The target is a bacterial DUF1697 domain-containing protein.

Target sequence: MQYIALLRGINVGGKRKVQMNLLRIAFEDAGFTNVRTYINSGNVLFETPETELAELVAVCDQLMVTTFGFSVRIAIVTADSLIAAVEQAPNWWGAAAGTSHNLIVAIAPKTAAELSEQLGPVKADYEQVAVTGQFVFWSAPVKTHGRTRWATIVKNKALYQWITIRNANTARKLAALAQD

Starting minibinder: SEDEALLDFYLQIIGNTDDLEEKKGIIQGMMAEFRRRARRARGARRRMLRRLVRQLRRMLREVERQIRQ

In silico complex, binder last:
């Protein structure tokens, strides 16, 4: 089965440095196949016969600690789920200029629905949000991005630690890479 | 801190876009928010917020240079 690992909060502001070639090698050494990395935010396409998400999370956590010396929260999704999400994305996602378009990915065992409910109702004047599976489609005008409900997640470490974020262009590229 | 976590959140968003106008807008919005917080803060938090604004201003200038090229 093909999966995509989305690492949380690496290579930000010169901190939590992870080299992509070493990340690929670490995934290969863990027994994963057809391993490819995409850009410094830490996107890893890989294949394994393993279907238990909890086992994949445990393996990925161990390889990060072993290779880089720190634990990293990782969203793991099937390639098919990301492909379907991008294909079925709301019409407003990726469309308007002057708007930031993002995919928020829930990190197991949290779900996108749980995080959205705990965070509270969206601020419809400042953002557009759709929740599907592990994914939150999130678009907000760049000038008022900080006034959104979803930007407030940083005030709640109990929630914030369970998301990782990619922009729409990256999400689309990952879906395309998974299909080539 | 909350302010540092918010900066880290925005830096992740900026790092995931190649659209320079989008980067510029997000940086400007973040600067406005941190300036607002700094006006209402005191002491060490105010000093940290002002430091974060200076960091964002340097990033904004670099993005603006890239737009002009």
């Amino acid at each position: 089965m093909q999966y995509i690992a989305l690492l949380r909060g690496i290579n930000v502001g010169g901190k939590r440095k992870v080299q992509m070639n070493l990340l690929r090698i670490a995934f290969e050494d863990a027994g994963f196949t057809n391993v490819r990395t995409y850009i410094n935010s830490g996107n890893v396409l890989f294949e394994t016969p393993e279907t238990e998400l909890a086992e994949l999370v445990a393996v990925c956590d161990q390889l990060m600690v072993t290779t880089f010396g720190f634990s990293v929260r990782i969203a793991i999704v099937t390639a098919d789920s990301l492909i379907a999400a991008v294909e079925q994305a709301p019409n407003w996602w990726g469309a308007a200029a002057g708007t930031s378009h993002n995919l928020i990915v829930a990190i197991a065992p949290k779900t996108a629905a749980e995080l959205s409910e705990q965070l509270g109702p969206v601020k419809a004047d400042y953002e557009q949000v759709a929740v599907t599976g592990q994914f939150v489609f999130w678009s907000a005008p760049v000038k008022t991005h900080g006034r959104t409900r979803w930007a407030t997640i940083v005030k709640n470490k109990a929630l914030y630690q369970w998301i990782t974020i990619r922009n729409a262009n990256t999400a689309r590229k990952l879906a395309a890479l998974a299909q080539d | 801190s909350e302010d540092e976590a918010l900066l880290d959140f925005y830096l992740q968003i900026i790092g995931n876009t190649d659209d320079l106008e989008e980067k510029k807008g997000i940086i400007q919005g973040m600067m406005a928010e941190f300036r607002r917080r700094a006006r209402r803060a005191r002491g060490a938090r105010r000093r940290m917020l002002r430091r974060l604004v200076r960091q964002l201003r340097r990033m904004l200038r670099e993005v603006e240079r890239q737009i002009r090229q």

All structures and outcomes here come from computation, not from experiment.

## Round 1: Ile26Val

Ile26, on the binder's second helix, rests against target Val142, and Ile26Val shortens it. The variant's predicted grip is about the same as before. Valine only grazes target Ser100 and Val142, so the lost packing probably counts for little. The starting design remains the incumbent.

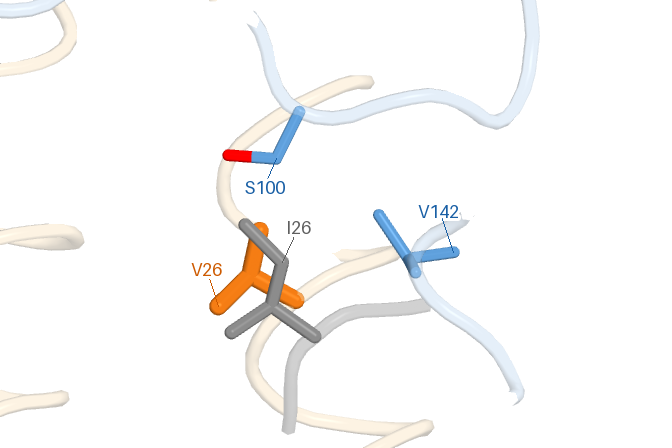
Ile26Val beside target Ser100 and Val142, with the old side chain gray, the new one orange and target residues blue. Only one of the repeated predictions is pictured each time, with dashes for its possible hydrogen bonds; the discussion ignores those that don't recur across predictions.

## Round 2: Val63Thr

Val63Thr puts a hydroxyl on the third helix, where valine has no lasting contact with the target. For this binder, the mutation is predicted to be binding-neutral. Threonine makes no lasting contact either, which likely explains the result, and it is not kept.

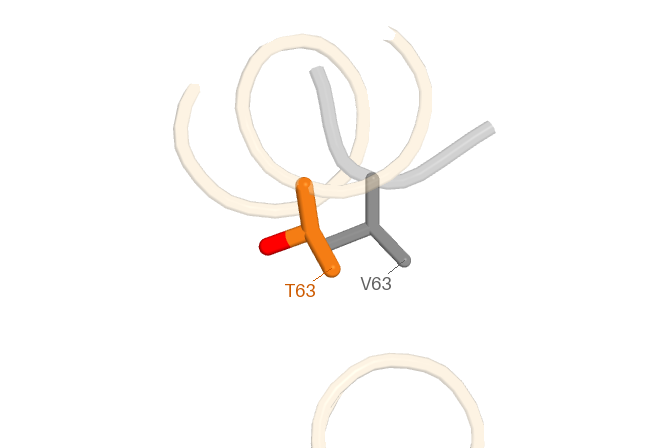
Val63Thr, with no target residue near enough to draw.

## Round 3: Ala5Tyr

The binder is altered by Ala5Tyr, on the first helix, where alanine just brushes target Val154 and Tyr160. Its modelled grip stays much as it was. The ring lies against target Lys157 and Tyr160, but perhaps buries too little surface to matter. The incumbent stands.

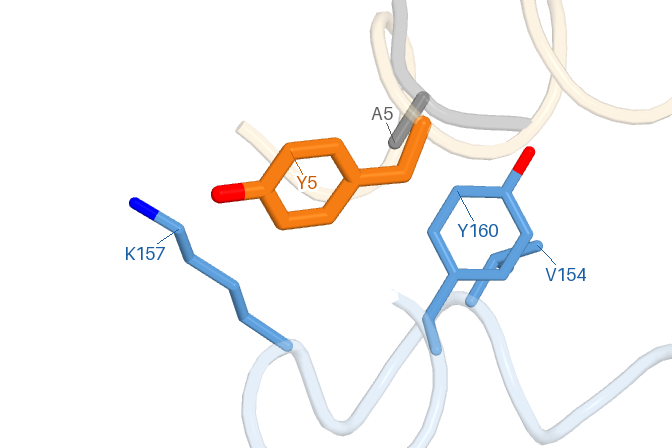
Ala5Tyr with target Val154, Lys157 and Tyr160.

## Round 4: Phe9Val, Asn16Gln and Thr17Ser

Binder Phe9 sits among target Trp138, Ala151, Val154, Tyr160 and Ile165. Farther along the first helix, Asn16 hydrogen-bonds to target Ser41, Ile165 and Asn167 and leans on Arg166, while binder Thr17, in the loop, skims that same Asn167. With Phe9Val, Asn16Gln and Thr17Ser, the interface is predicted to bind no differently, and none is kept.

Valine retains only target Tyr160 and Ile165, and serine still skims Asn167. Glutamine reaches target Ile39 and bonds to Thr170 and the Ile165 and Asn167 backbones. Gains and losses may cancel, or each may simply be small.

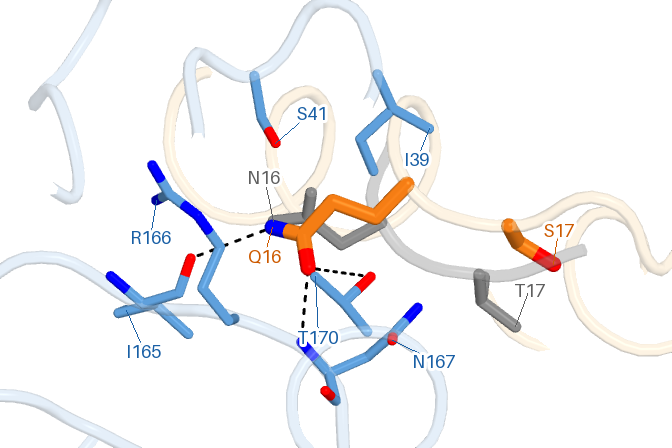
Asn16Gln and Thr17Ser with target Ile39, Ser41, Ile165, Arg166, Asn167 and Thr170.

## Round 5: Glu2Trp

Glu2Trp replaces an acid near the binder's amino terminus that lies against target Lys155. The variant's computed grip is neither tighter nor looser. Tryptophan meets the same lysine, suggesting that this contact cares little about charge or bulk. Glutamate stays.

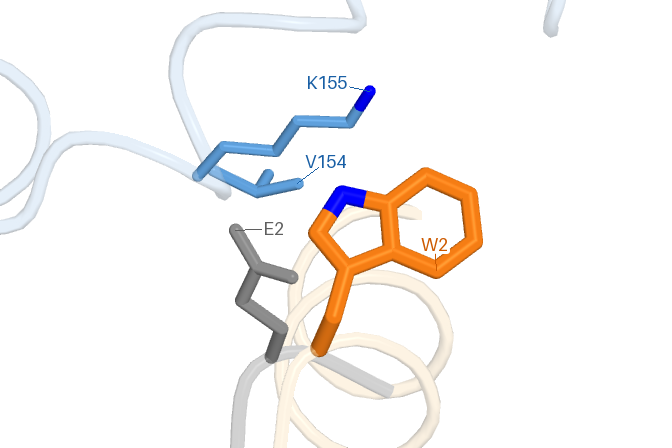
Glu2Trp beside target Val154 and Lys155.

## Round 6: Ile26Glu

Ile26Glu places a charge where the binder touches target Val142. The mutation is expected to be roughly neutral for binding. Glutamate hydrogen-bonds to target Ser100 instead, and binder Glu22 gains a bond to target Asn169. Polar contacts seem to replace the packing at no profit, so the incumbent is unchanged.

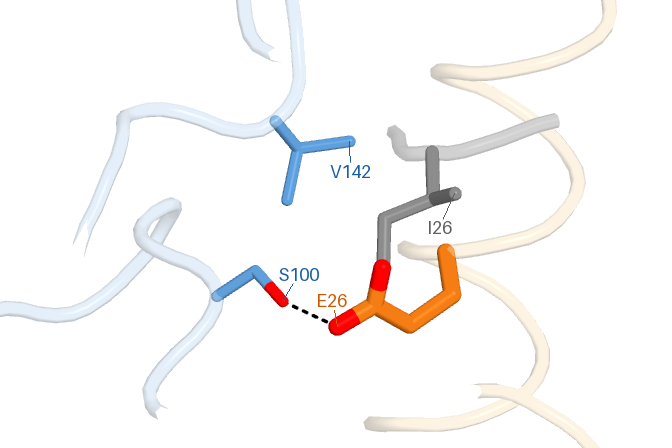
Ile26Glu with target Ser100 and Val142.

## Round 7: Leu6Ala, Leu11Phe and Ile13Val

The first helix is altered by Leu6Ala, Leu11Phe and Ile13Val. Leu6 touches target Val154, Leu11 meets target Val12, and Ile13 lies against target Trp138 and Ile165. The binder's predicted grip is loosened, and the set is dropped.

The variant cannot be placed reliably on the target, so its contacts are unknown. Trimming hydrophobic side chains while enlarging another could spoil the helix's fit, but no single mutation can be blamed.

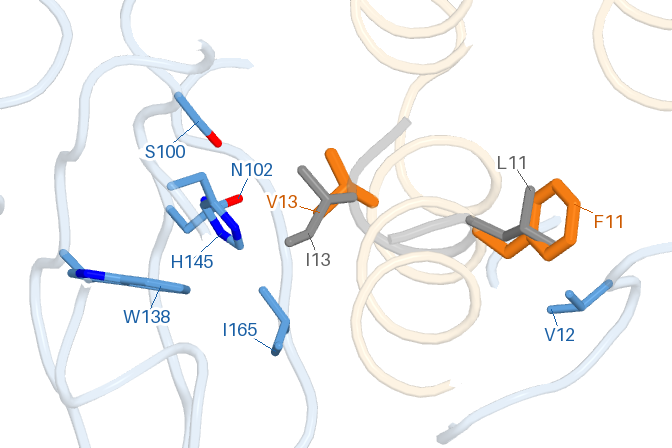
Ile13Val and Leu11Phe with target residues including Val12, Trp138 and Ile165.

## Round 8: Ala5Gly and Phe9Tyr

Ala5Gly removes a methyl that scarcely reaches the target, and Phe9Tyr adds a hydroxyl to the ring lodged among target Trp138, Val154, Tyr160 and Ile165. For this variant, the modelled interface binds worse, and the incumbent stays.

No dependable pose emerges. Glycine may destabilize the helix, or the hydroxyl may be costly to bury in so nonpolar a site.

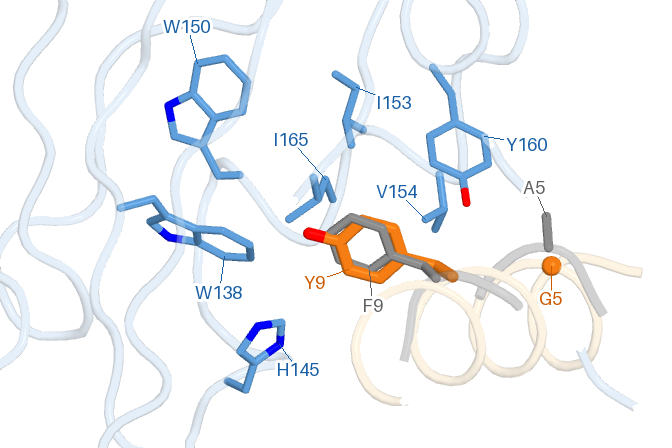
Phe9Tyr and Ala5Gly with target residues including Trp138, Trp150, Val154 and Tyr160.

## Round 9: Ile13Tyr and Ile26Thr

Ile13Tyr enlarges the side chain facing target Trp138 and Ile165, while Ile26Thr makes the one on target Val142 smaller and polar. The variant's predicted grip is far looser, and both are discarded.

Its position on the target is uncertain. Since binder position 26 accepts valine and glutamate, crowding by Tyr13 is the likelier cause, though it is not tested alone.

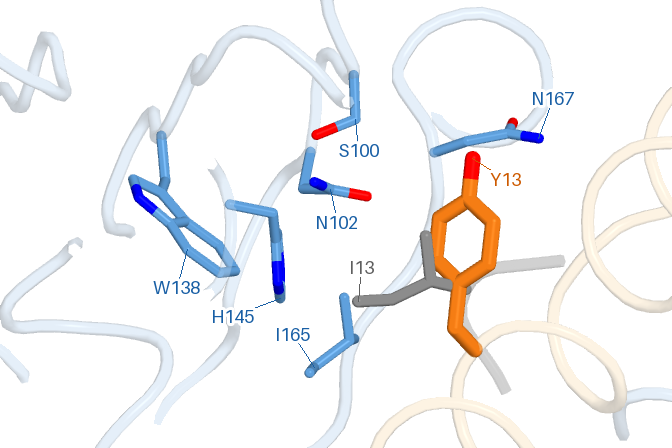
Ile13Tyr with target residues including Asn102, Trp138 and Ile165.

## Round 10: Asp18Thr

Asp18, in the binder's loop, makes only glancing contact with target Asn167 and Asn169. Asp18Thr is predicted to help binding, and the variant becomes the incumbent.

Threonine settles against target Ile39, a nonpolar neighbor that plausibly suits its methyl better than a carboxylate. Other binder residues adjust: Gln12 meets target Gly9, Glu22 bonds to target Asn167, and Asn16 trades its bond to target Ser41 for one to the Asn167 backbone.

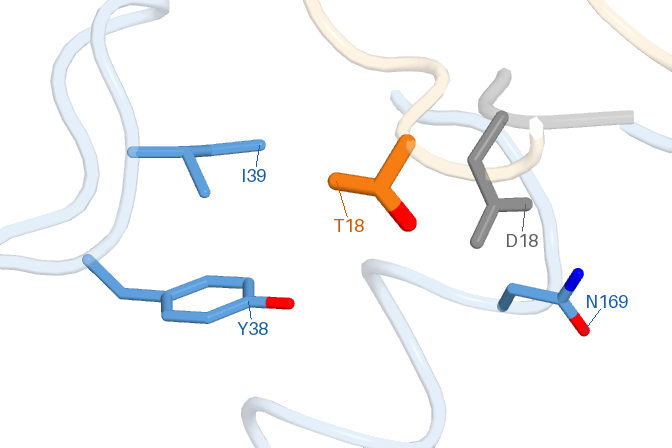
Asp18Thr with target Tyr38, Ile39 and Asn169.

## Round 11: Gln12Glu and Asn16Ser

The binder is altered by Gln12Glu and Asn16Ser. Its Gln12 touches target Gly9 and hydrogen-bonds to Tyr160, and its Asn16 lies along target Arg166, bonding to Ile165, Asn167 and Thr170. The computed grip is greatly tightened, and both mutations are carried forward.

Glu12 forms a salt bridge with target Arg166 and hydrogen-bonds to Thr164 and the Gly9 backbone. Ser16 keeps the bonds to target Asn167 and Thr170, while binder Ile13 now reaches target Asn102. The smaller serine may let the helix seat closely as the acid pairs with arginine, but this round cannot divide the credit.

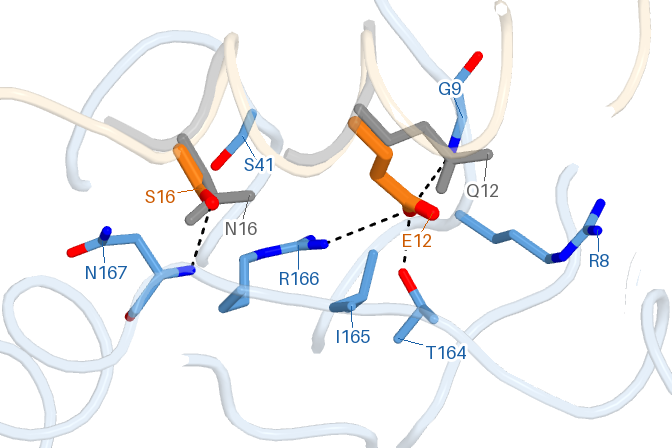
Asn16Ser and Gln12Glu with target residues including Gly9, Thr164, Arg166 and Asn167.

## Round 12: Ser16Gln

Ser16Gln lengthens the residue tucked against target Arg166 and bonded to Asn167 and Thr170. The interface is predicted to bind far worse, so serine stays.

Glutamine adds contacts with target Ile39, Ser41 and Ile165, but binder Glu12 loses its bond to target Thr164, and binder Phe9 loses target Ala151 and a backbone bond to Tyr160. The extra length probably shifts the helix. Glutamine may have seemed harmless in round 4 because it replaced asparagine, already larger than serine, in a binder lacking Glu12.

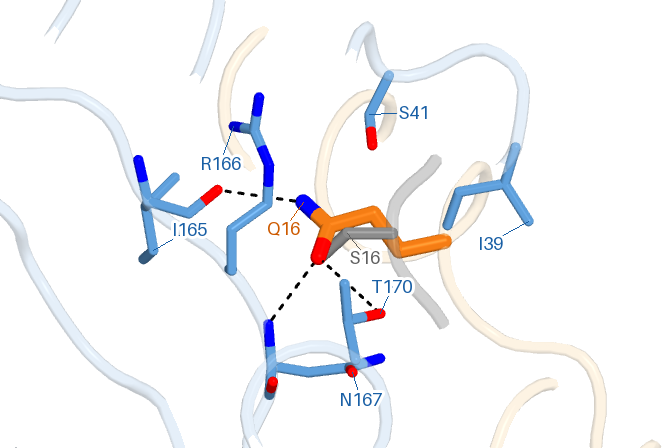
Ser16Gln with target Ile39, Ser41, Ile165, Arg166, Asn167 and Thr170.

## Round 13: Tyr10Phe, Thr18Glu and Met30Ser

In the incumbent, Tyr10 grazes target His145 and Gly146, Thr18 rests on target Ile39, and Met30, on the second helix, has no steady target partner. Together, Tyr10Phe, Thr18Glu and Met30Ser help predicted binding, giving a new incumbent.

Phe10 lies against target His145 and Gly146, and Ser30 hydrogen-bonds to that histidine. Glu18 keeps target Ile39 and adds packing and a hydrogen bond with Tyr38. A better fit at either patch could account for the gain.

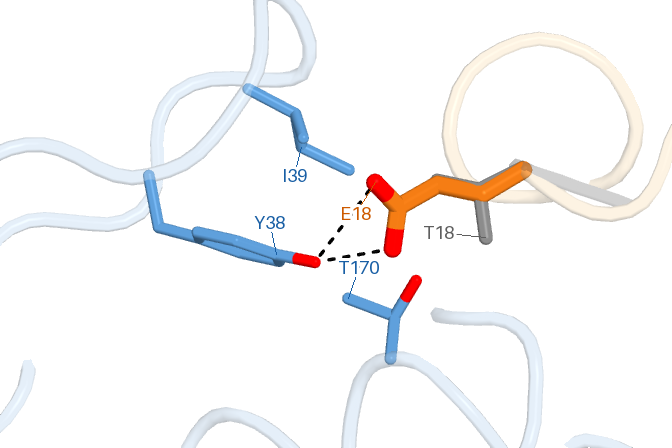
Thr18Glu with target Tyr38, Ile39 and Thr170.

## Round 14: Ser16Glu

The binder is altered by Ser16Glu, putting an acid where serine meets target Arg166, Asn167 and Thr170. Its modelled grip is sharply loosened, and the mutation is dropped.

Glutamate touches target Arg166 without forming a salt bridge. Binder Glu12 loses its bond to target Gly9 and its packing with Thr164, and binder Ile13 leaves target Asn102. As uncharged glutamine also fares badly in place of serine, size is the likely problem.

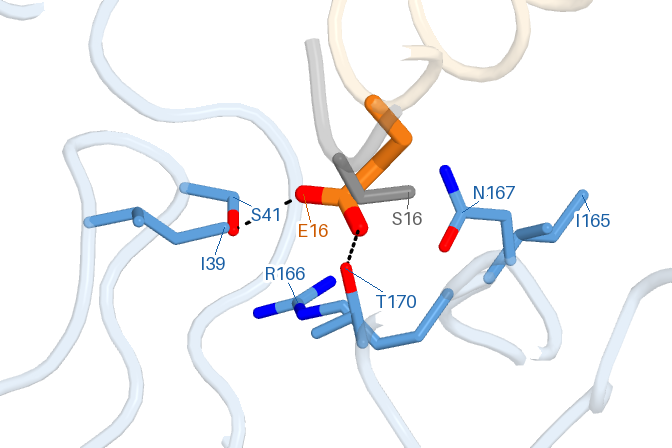
Ser16Glu with target residues including Ser41, Arg166, Asn167 and Thr170.

## Round 15: Glu22Ala

Glu22Ala removes a second-helix carboxylate that hydrogen-bonds to target Asn167. The variant's expected grip is about what it was, and the incumbent stands. Alanine has no persistent contact, and binder Glu12 loses its bond to the target's Ile165 backbone. These bonds may be worth little more than the bonds to water that replace them.

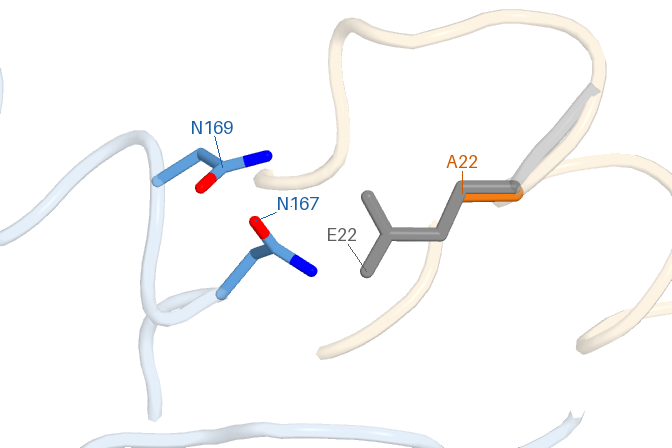
Glu22Ala near target Asn167 and Asn169.

## Round 16: Glu12Asn and Ile26Leu

Glu12Asn shortens and neutralizes the side chain that engages target Gly9, Thr164, Ile165 and Arg166. Ile26Leu reshapes one that now only skirts target Ser100, Val142 and His145. The computed interface binds worse, and neither is kept.

Leucine rests on target Val142, but asparagine loses the salt bridge and hydrogen bonds, and binder Ser30 loses its bond to target His145. Given the tolerance of position 26, losing Glu12 is the more probable cause.

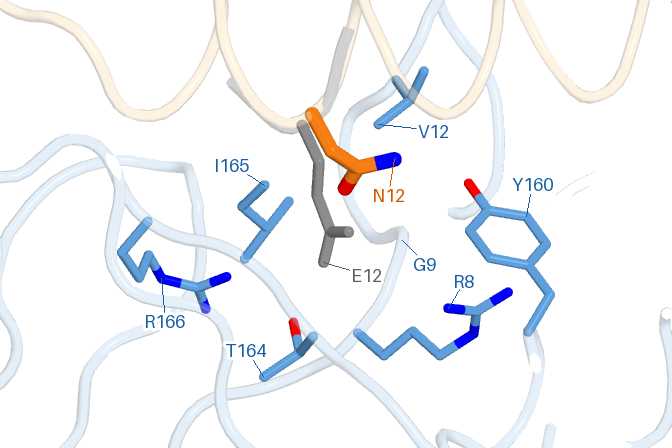
Glu12Asn with target residues including Gly9, Thr164, Ile165 and Arg166.

## What this target wants

The best design is the incumbent from round 13, predicted to bind far better than the start. It carries Tyr10Phe, Gln12Glu, Asn16Ser, Asp18Glu (by way of threonine) and Met30Ser.

Final sequence: SEDEALLDFFLEIIGSTEDLEEKKGIIQGSMAEFRRRARRARGARRRMLRRLVRQLRRMLREVERQIRQ

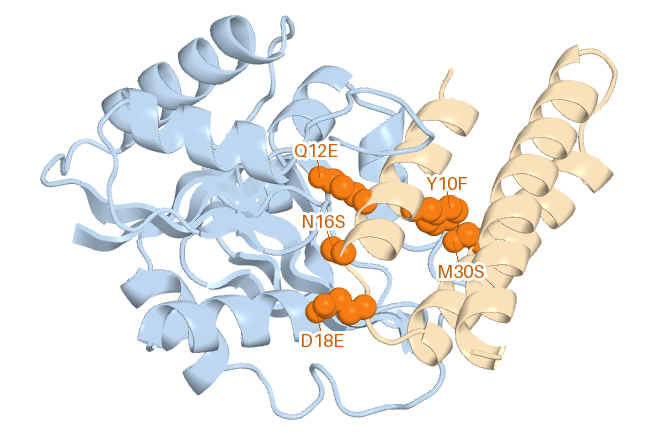
The final complex, with the target pale blue, the binder pale orange and side chains that differ from the start as orange spheres.

The predictions favor an interface carried by the binder's first helix, with glutamate at position 12 to pair with target Arg166 and a small serine at 16. Hydrophobic residues accompany them: Leu6 on target Val154, Leu11 on target Val12, and Phe9 and Ile13 against target Trp138 and Ile165. In the loop, position 18 does well with threonine or glutamate reaching target Ile39. Phe10 and Ser30, beside target His145, are favored as a set with Glu18.

The predictions argue against long side chains in place of Ser16. Less certainly, since these come in combinations, they disfavor losing the acid at 12, tyrosine at 9 or 13, glycine at 5, and trimming Leu6 and Ile13 while enlarging Leu11. The single mutations tried at binder positions 2, 5, 22, 26 and 63 make little predicted difference.